A lysine on a loop of the target, ringed by the binder's aspartates, was the most distinctive residue of this site. The target was a pyridoxamine 5'-phosphate oxidase N-terminal domain-containing protein, and the binder was a nanobody of 119 residues. Nothing here was measured: the structures were predicted, and every verdict on binding was inferred from them.

The target: MTNVEKISEFLTQAKVFTFLTVDNGQPKGRPFGFHLVDGDRIYFGTGTFKNCFKQLSADPHVEVMAVNGGKFMRYDGLAKIVKDDALLAKVHEAMPQLKETYDKNGWEIVLFYLENGHAEIRGLFEVEEEFDV

The starting nanobody: QVKLEESGGGLVQAGRSLRLSCAASEHLFRFYDLGWFRQAPGKERESVAVIDSDDGSTSYADSVKGRFTISRDNAKKTLYLQMNSLKPEDTAVYYCAAGPDDLGLIASWGQGTQVTVSS

Backbone model:
Amino acid sequence: MTNVEKISEFLTQAKVFTFLTVDNGQPKGRPFGFHLVDGDRIYFGTGTFKNCFKQLSADPHVEVMAVNGGKFMRYDGLAKIVKDDALLAKVHEAMPQLKETYDKNGWEIVLFYLENGHAEIRGLFEVEEEFDV
Amino acid sequence: QVKLEESGGGLVQAGRSLRLSCAASEHLFRFYDLGWFRQAPGKERESVAVIDSDDGSTSYADSVKGRFTISRDNAKKTLYLQMNSLKPEDTAVYYCAAGPDDLGLIASWGQGTQVTVSS
């Protein structure tokens, strides 16, 4: 299993995970639920109106933390925004209602991945896996 | 996931009011986007009202604008729907729903509460 597949499997099993940003030196976290594997990258998404988008635009240092049973994963890196019509089309195919809602409110979907990513999967007493992505 | 429990449904005469409540079991409740949905017999489930976690903005179905008000109490982890000037067309099972903050996708649903409006 590739490193991307390990992260994606953990996120899929966790279902809801925490996305952490920096807001003028202050850490902020909120629940996320979406990820998409395309090629050798994991993409996340949010709306341009959301606070986390404004925060990651000002400071790209971010972290994903997920919990599954007695294990947790940290996946940190530098948020890199992408503009990719084919990737956005995949998001709309997976979530047909999303486009209509966003268009009605004048909102824009933003997709990003973590550049220079590092992941750590931990059990109760030890780091079980650690890798660069 | 978020566990949601609706209450406050029942039988009510047209023109009267009901208030629905939805209790959540999630400690991060204030960061979830929330909504009310409904499903009438023989119809598809439709969005009634939604409330955003970041700025508190609301959106309503056209059929309920001016009559229904969505609100949230983050301290009590409770979502509300105040339904005024009820019409027979509002008869449906009403569902509480919650989605994570990233894209506002619905991740969890309540069991539903029946609202029946008699003429």

Numbering runs sequentially along each chain, without an antibody scheme. That lysine was Lys50, and it formed salt bridges with the binder's Asp33, Asp52 and Asp101, in the binding loops CDR1, CDR2 and CDR3 respectively. CDR3 also lay along the target from Arg30 to Phe34 and set its Leu103 into a largely hydrophobic patch. This design was the first lead, and each step made one or more swaps in the current lead.

## Step 1: D54Q

D54Q, in CDR2, was predicted to be deleterious. Asp54 had rested against the target's Asn51 and hydrogen-bonded to its backbone. Glutamine still touched and bonded to Asn51, but no longer through that backbone. A short, negative side chain probably suited this spot beside the target's Lys50 better than a longer, neutral one.

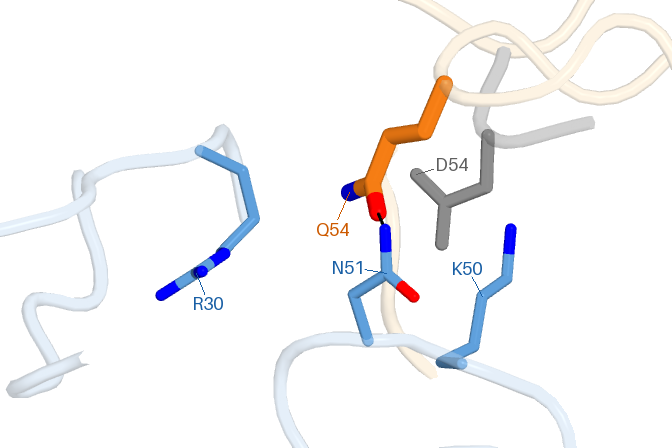
D54Q beside the target's Arg30, Lys50 and Asn51, with the old side chain gray, the new one orange and target residues blue. Only one of the repeated predictions is pictured each time, with dashes for its possible hydrogen bonds; a bond that most other predictions lack is treated as absent in the text.

## Step 2: D101M

In CDR3, D101M gave a poorer predicted binder. Methionine preserved the main-chain hydrogen bonds to the target's Pro31 and Lys50 and still leaned on Arg30. Having no charge, it could not keep the salt bridge to Lys50, which was the likely cost.

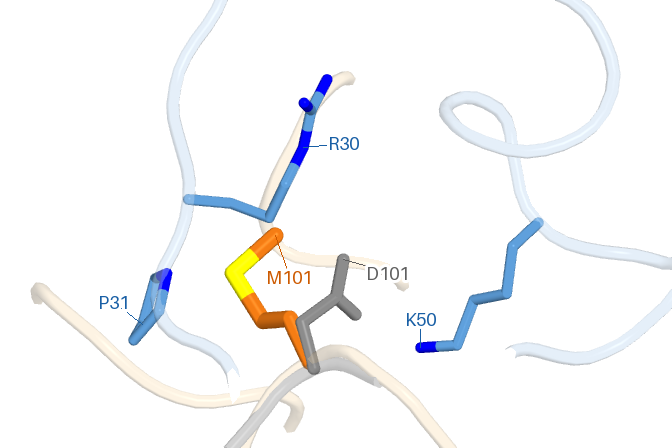
D101M with the target's Arg30, Pro31 and Lys50.

## Step 3: Y32P/D33N/L103G

Y32P/D33N/L103G, spanning CDR1 and CDR3, came out behind in the prediction. Proline still met the target's Pro31, but Asn33 offered Lys50 a hydrogen bond in place of a salt bridge. Leu103 had nestled among the target's Phe34, Gly45, Thr46, Met95 and Leu98, whereas glycine only grazed the last two. The whole binder shifted as well, so no single swap could be blamed.

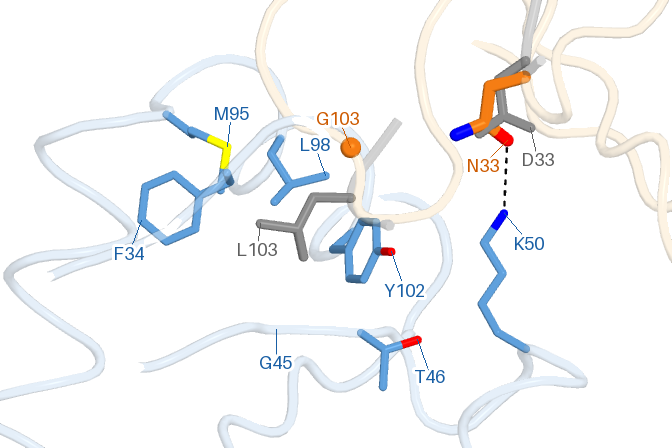
L103G and D33N with target residues including Phe34, Lys50, Met95 and Leu98.

## Step 4: D52I

The CDR2 swap D52I brought a large predicted gain. Asp52 had paired with the target's Lys50; isoleucine instead settled against the target's Phe49 and Trp107. Covering those aromatic rings was apparently worth more than the charge pair, perhaps helped by the binder's Asp54 taking up a salt bridge to Lys50. The binder's Leu28 and Ile106 also reached the target's Pro31 and Gln97, respectively. This became the current lead.

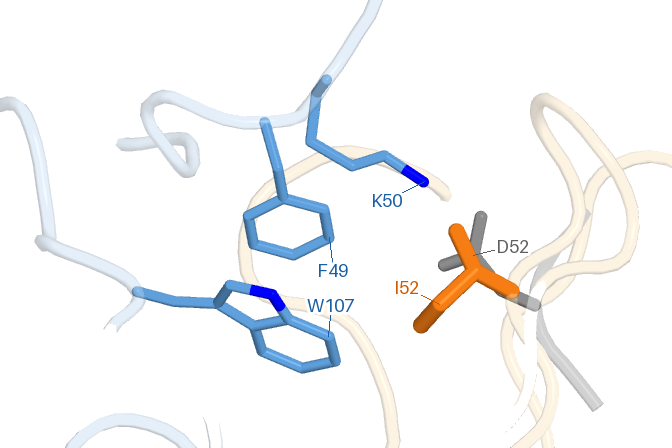
D52I among the target's Phe49, Lys50 and Trp107.

## Step 5: Y32V/D33Y/D101Y

The predicted effect of Y32V/D33Y/D101Y, in CDR1 and CDR3, was strongly negative. In the lead, Tyr32 had touched the target's Pro31, and both aspartates had bridged to Lys50. The variant could not be placed reliably, so its contacts were unknown. Trading those charges for bulky rings was a plausible cause.

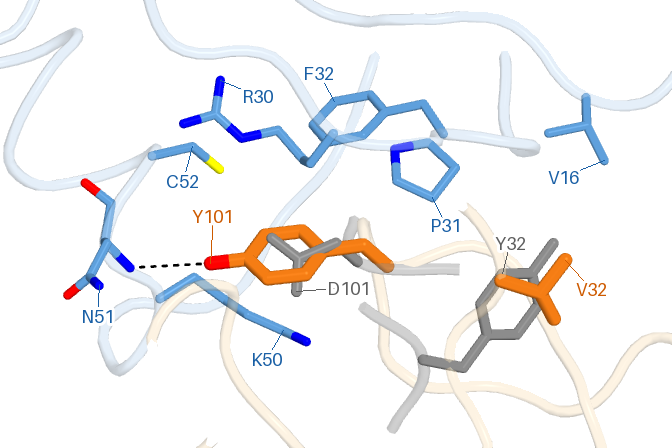
D101Y and Y32V with target residues including Arg30, Pro31 and Lys50.

## Step 6: P100F/D101W

Two aromatic swaps in CDR3, P100F/D101W, made a much poorer predicted binder. Phe100 lay against the target's Val16, Phe32 and Gly33, giving up proline's contact with Pro31. Trp101 abandoned both the main-chain bond to Pro31 and the Lys50 salt bridge, and moved into the patch that the binder's Leu103 had occupied. The new hydrophobic contacts seemed not to compensate for a displaced loop.

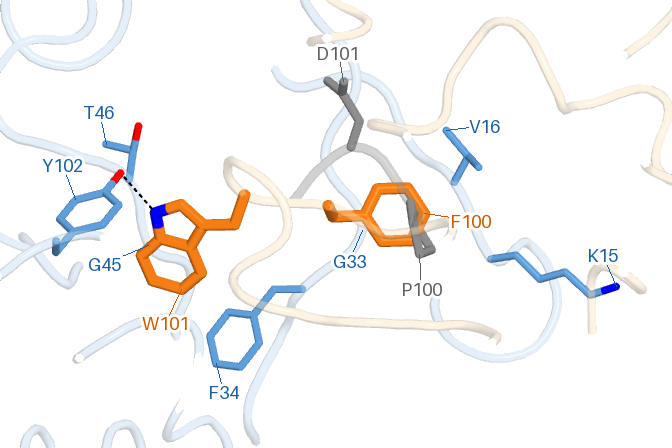
D101W and P100F near the target's Val16, Gly33, Phe34 and Thr46, with the old binder laid onto the new pose.

## Step 7: S53W/D101N

S53W/D101N was predicted to be neutral, and the current lead stayed. Position 53 in CDR2 only brushed the target, whether as serine or tryptophan. Asn101 lost the salt bridge but held on to the target's Arg30 and Pro31 and added a backbone hydrogen bond to Lys50. Set beside methionine, this suggested that a compact polar shape at 101 might matter as much as charge.

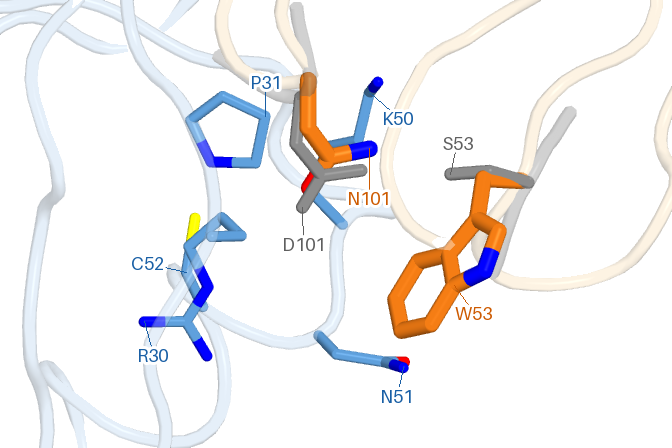
D101N and S53W near the target's Arg30, Pro31, Lys50 and Asn51.

## Step 8: Y32L/P100G

A predicted loss followed Y32L/P100G, in CDR1 and CDR3. Tyr32 and Pro100 had both rested on the target's Pro31, and neither replacement kept a lasting contact. The binder moved, and its Asp101 lost the main-chain bond to Pro31. Reduced packing or the flexibility of glycine could have unsettled the loop.

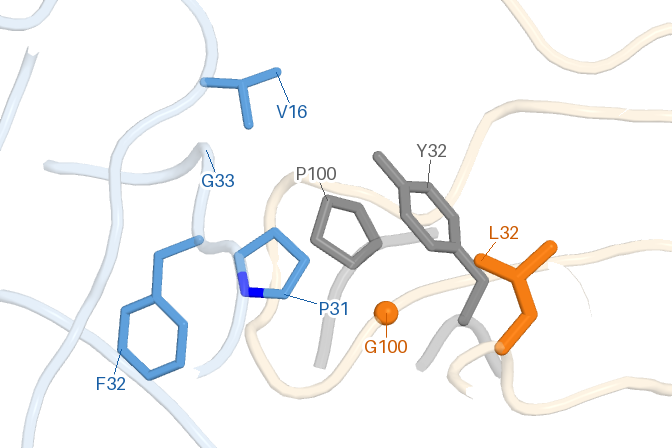
P100G and Y32L with the target's Val16, Pro31, Phe32 and Gly33.

## Step 9: V50T/P100K/L103I

V50T/P100K/L103I fell far behind in the prediction. Val50, in CDR2, had been marginal, and threonine made no steady contact. In CDR3, Lys100 touched the target's Phe32 and Gly33 but not Pro31, while Ile103 retained most of leucine's contacts. These modest changes did not explain so large a drop, though a positive charge near an already basic surface may have contributed.

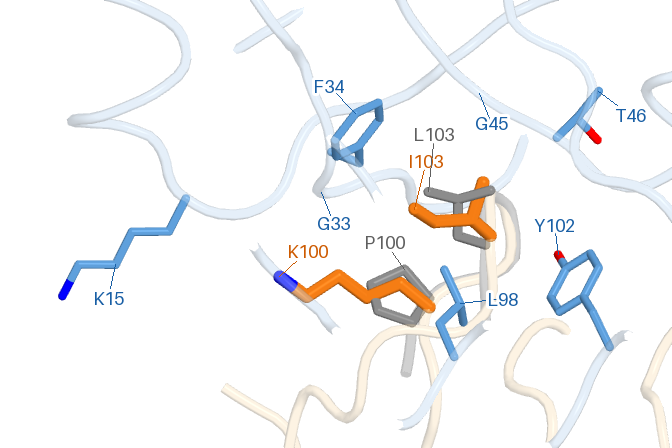
L103I and P100K with target residues including Lys15, Gly33, Phe34 and Leu98.

## Step 10: L28N/D101E

For L28N/D101E, the predicted effect was negative. In CDR1, Asn28 let go of the target's Pro31. Glu101 kept the main-chain bond to Pro31, but its longer side chain formed a salt bridge with the target's Arg30 instead of Lys50. The binder's Asp54 lost its Lys50 bridge too. Keeping the charge had not kept its partner, although either swap could have caused the loss.

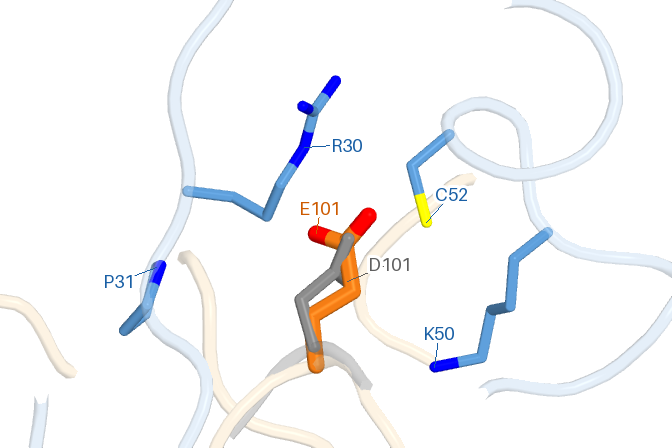
D101E beside the target's Arg30, Pro31 and Lys50.

## Step 11: I52M/S53T/P100A

I52M/S53T/P100A, in CDR2 and CDR3, came out ahead in the prediction. Met52 covered the target's Phe49 and Trp107 as isoleucine had, Thr53 had no stable contact, and Ala100 kept Phe32 while releasing Pro31. The binder's Asp62 gained a salt bridge to the target's Lys104, though it also approached the like-charged Glu100. The mixed changes pointed to no single cause, and all three swaps passed into the current lead.

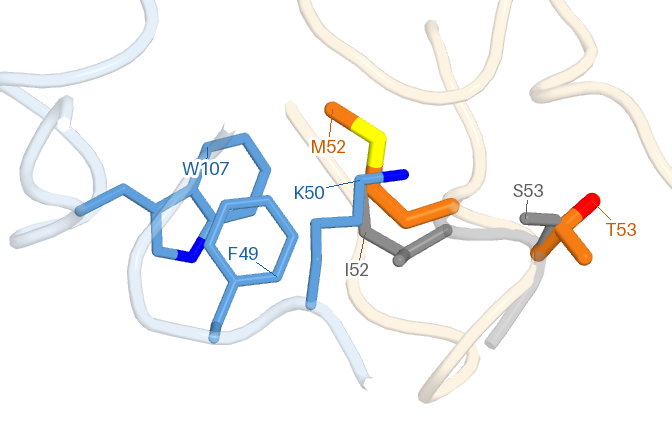
I52M and S53T with the target's Phe49, Lys50 and Trp107.

## Step 12: A100I/L103I

The CDR3 pair A100I/L103I was predicted to be severely deleterious. Ala100 had sat on the target's Phe32 and Leu103 in the hydrophobic patch, but the variant had no trustworthy placement to compare. Isoleucine branches next to the backbone, and two of them may have strained the loop. L103I had now figured in two large losses, though never alone.

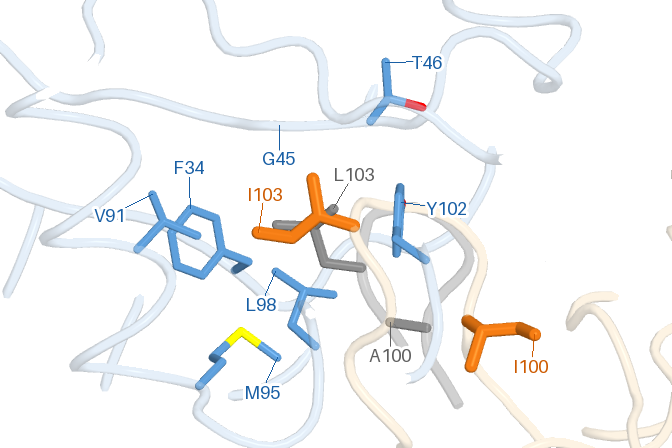
L103I and A100I with target residues including Phe34, Met95 and Leu98.

## Step 13: M52I/A100W/L105F

M52I/A100W/L105F produced a large predicted loss. Back in CDR2, isoleucine reached the target's Phe49 but missed Trp107. In CDR3, Trp100 spread over the target's Val16 and Pro31 through Gly33, while Phe105 kept Met95 and lost leucine's hold on Gly33 and Phe34. Since Ile52 had served well earlier, crowding by the new rings seemed the likelier explanation.

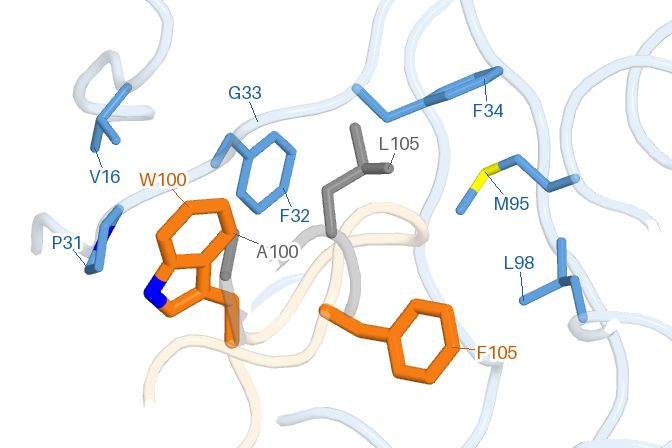
A100W and L105F with target residues including Val16, Phe32, Phe34 and Met95.

## Step 14: Y32W/D102Y

With Y32W/D102Y, in CDR1 and CDR3, the design became a far poorer predicted binder. Tyr32 had leaned on the target's Pro31, and Asp102 had hydrogen-bonded to the backbone of Gly33 and Phe34. No dependable pose emerged for the variant. A small carboxylate suits exposed backbone amides in a way tyrosine could hardly copy, but the tryptophan may have shared the blame.

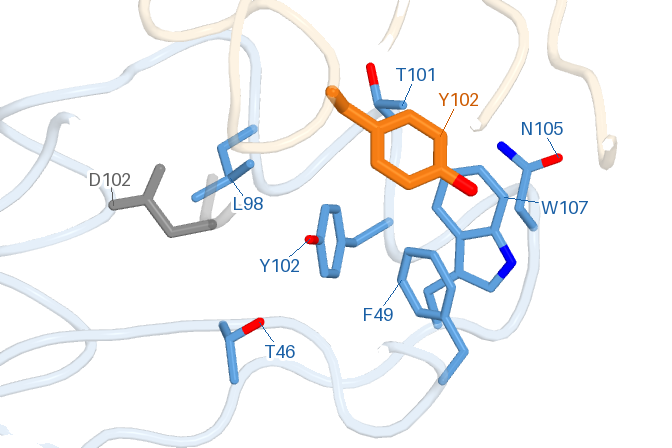
D102Y near the target's Thr46, Phe49, Tyr102 and Trp107, with the variant laid onto the earlier design's pose.

## Step 15: S59T/L105F

The prediction put S59T/L105F well behind the current lead, a large loss. In CDR2, Ser59 had hydrogen-bonded to the target's Asn105, whereas threonine merely pressed against Asn105 and Trp107. The neighbouring framework residue Tyr60 lost its backbone bond to the target's Lys104. In CDR3, Phe105 touched only Gly33, where leucine had also reached Phe34 and Met95. Either change could have mattered.

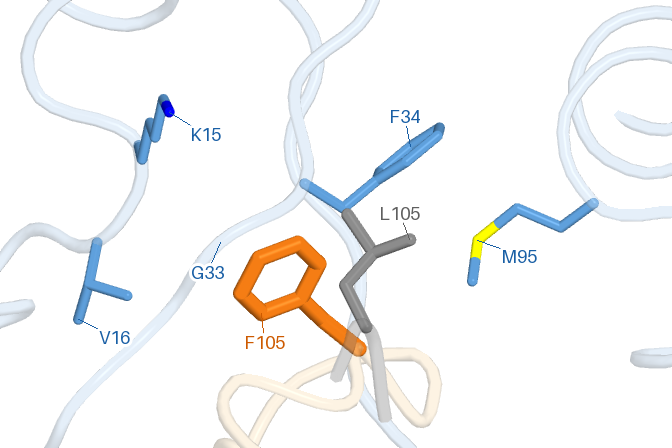
L105F with target residues including Gly33, Phe34 and Met95.

## Step 16: A100T/L103A

The CDR3 pair A100T/L103A was predicted to be beneficial. Threonine extended alanine's contact with the target's Phe32 to Val16 and Pro31, while Ala103 kept only Leu98 from the hydrophobic patch. Elsewhere, the binder's Asp101 gained the target's Phe32, and Ser59 gained Trp107. Filling the patch was evidently not essential, and a better fit along the strand may have outweighed it. Both swaps joined the current lead.

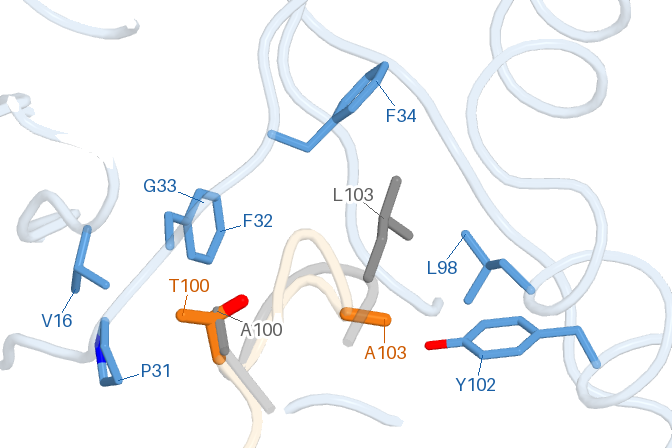
L103A and A100T with target residues including Val16, Pro31, Phe32 and Leu98.

## Step 17: D54R

Reversing a CDR2 charge with D54R had a strongly negative predicted effect. Arginine still lay against the target's Asn51, but its hydrogen bond went to the backbone of Phe49 instead, and its positive charge came close to the target's Lys54. Repulsion probably added to the loss of the Asn51 backbone bond, which glutamine had also given up.

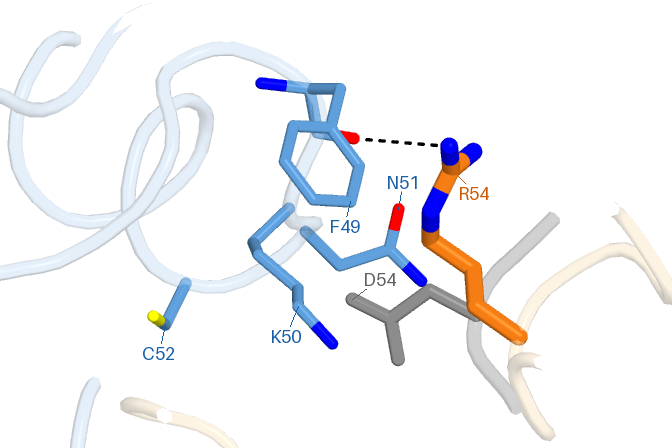
D54R beside the target's Phe49, Lys50 and Asn51.

## The final design

The best design was the lead from step 16. It carried D52M/S53T/P100T/L103A and was a far better predicted binder than the start, with a confidently modelled interface.

Its sequence: QVKLEESGGGLVQAGRSLRLSCAASEHLFRFYDLGWFRQAPGKERESVAVIMTDDGSTSYADSVKGRFTISRDNAKKTLYLQMNSLKPEDTAVYYCAAGTDDAGLIASWGQGTQVTVSS

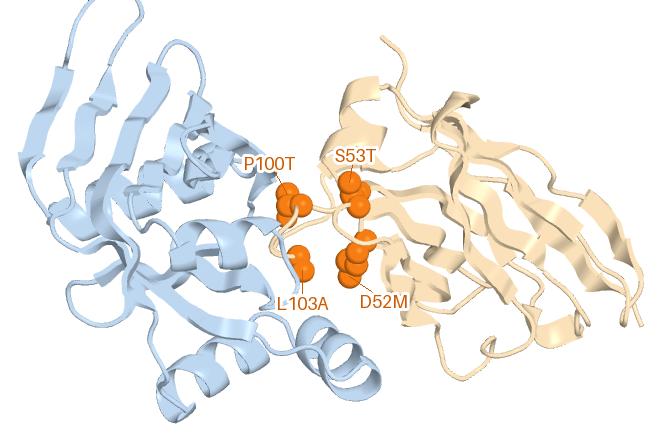
The whole final complex, with the target pale blue, the binder pale orange and side chains that differ from the start as orange spheres.

So what did this target want? Most clearly, the predictions favored a hydrophobic side chain at binder position 52, isoleucine or methionine, against the target's Phe49 and Trp107. Around the target's Lys50 and Asn51 they favored short acidic side chains at binder positions 33, 54 and 101, with asparagine tolerated at 101 in one combination.

Along the target's Pro31 to Phe34, the favored designs kept Tyr32, the main-chain bond from position 101, and Asp102 reaching for the target's backbone. They had a compact residue at 100, and the best paired threonine there with alanine at 103. They also retained Leu105 beside the target's Gly33, and Ser59 bonded to the target's Asn105. These preferences came from combined swaps and were less certain.

The predictions argued against a longer neutral or positive residue at 54, and against methionine at 101. They also went against every combination that put glycine or isoleucine at 100 or 103, lysine at 100, or an aromatic ring at 100, 101, 102 or 105.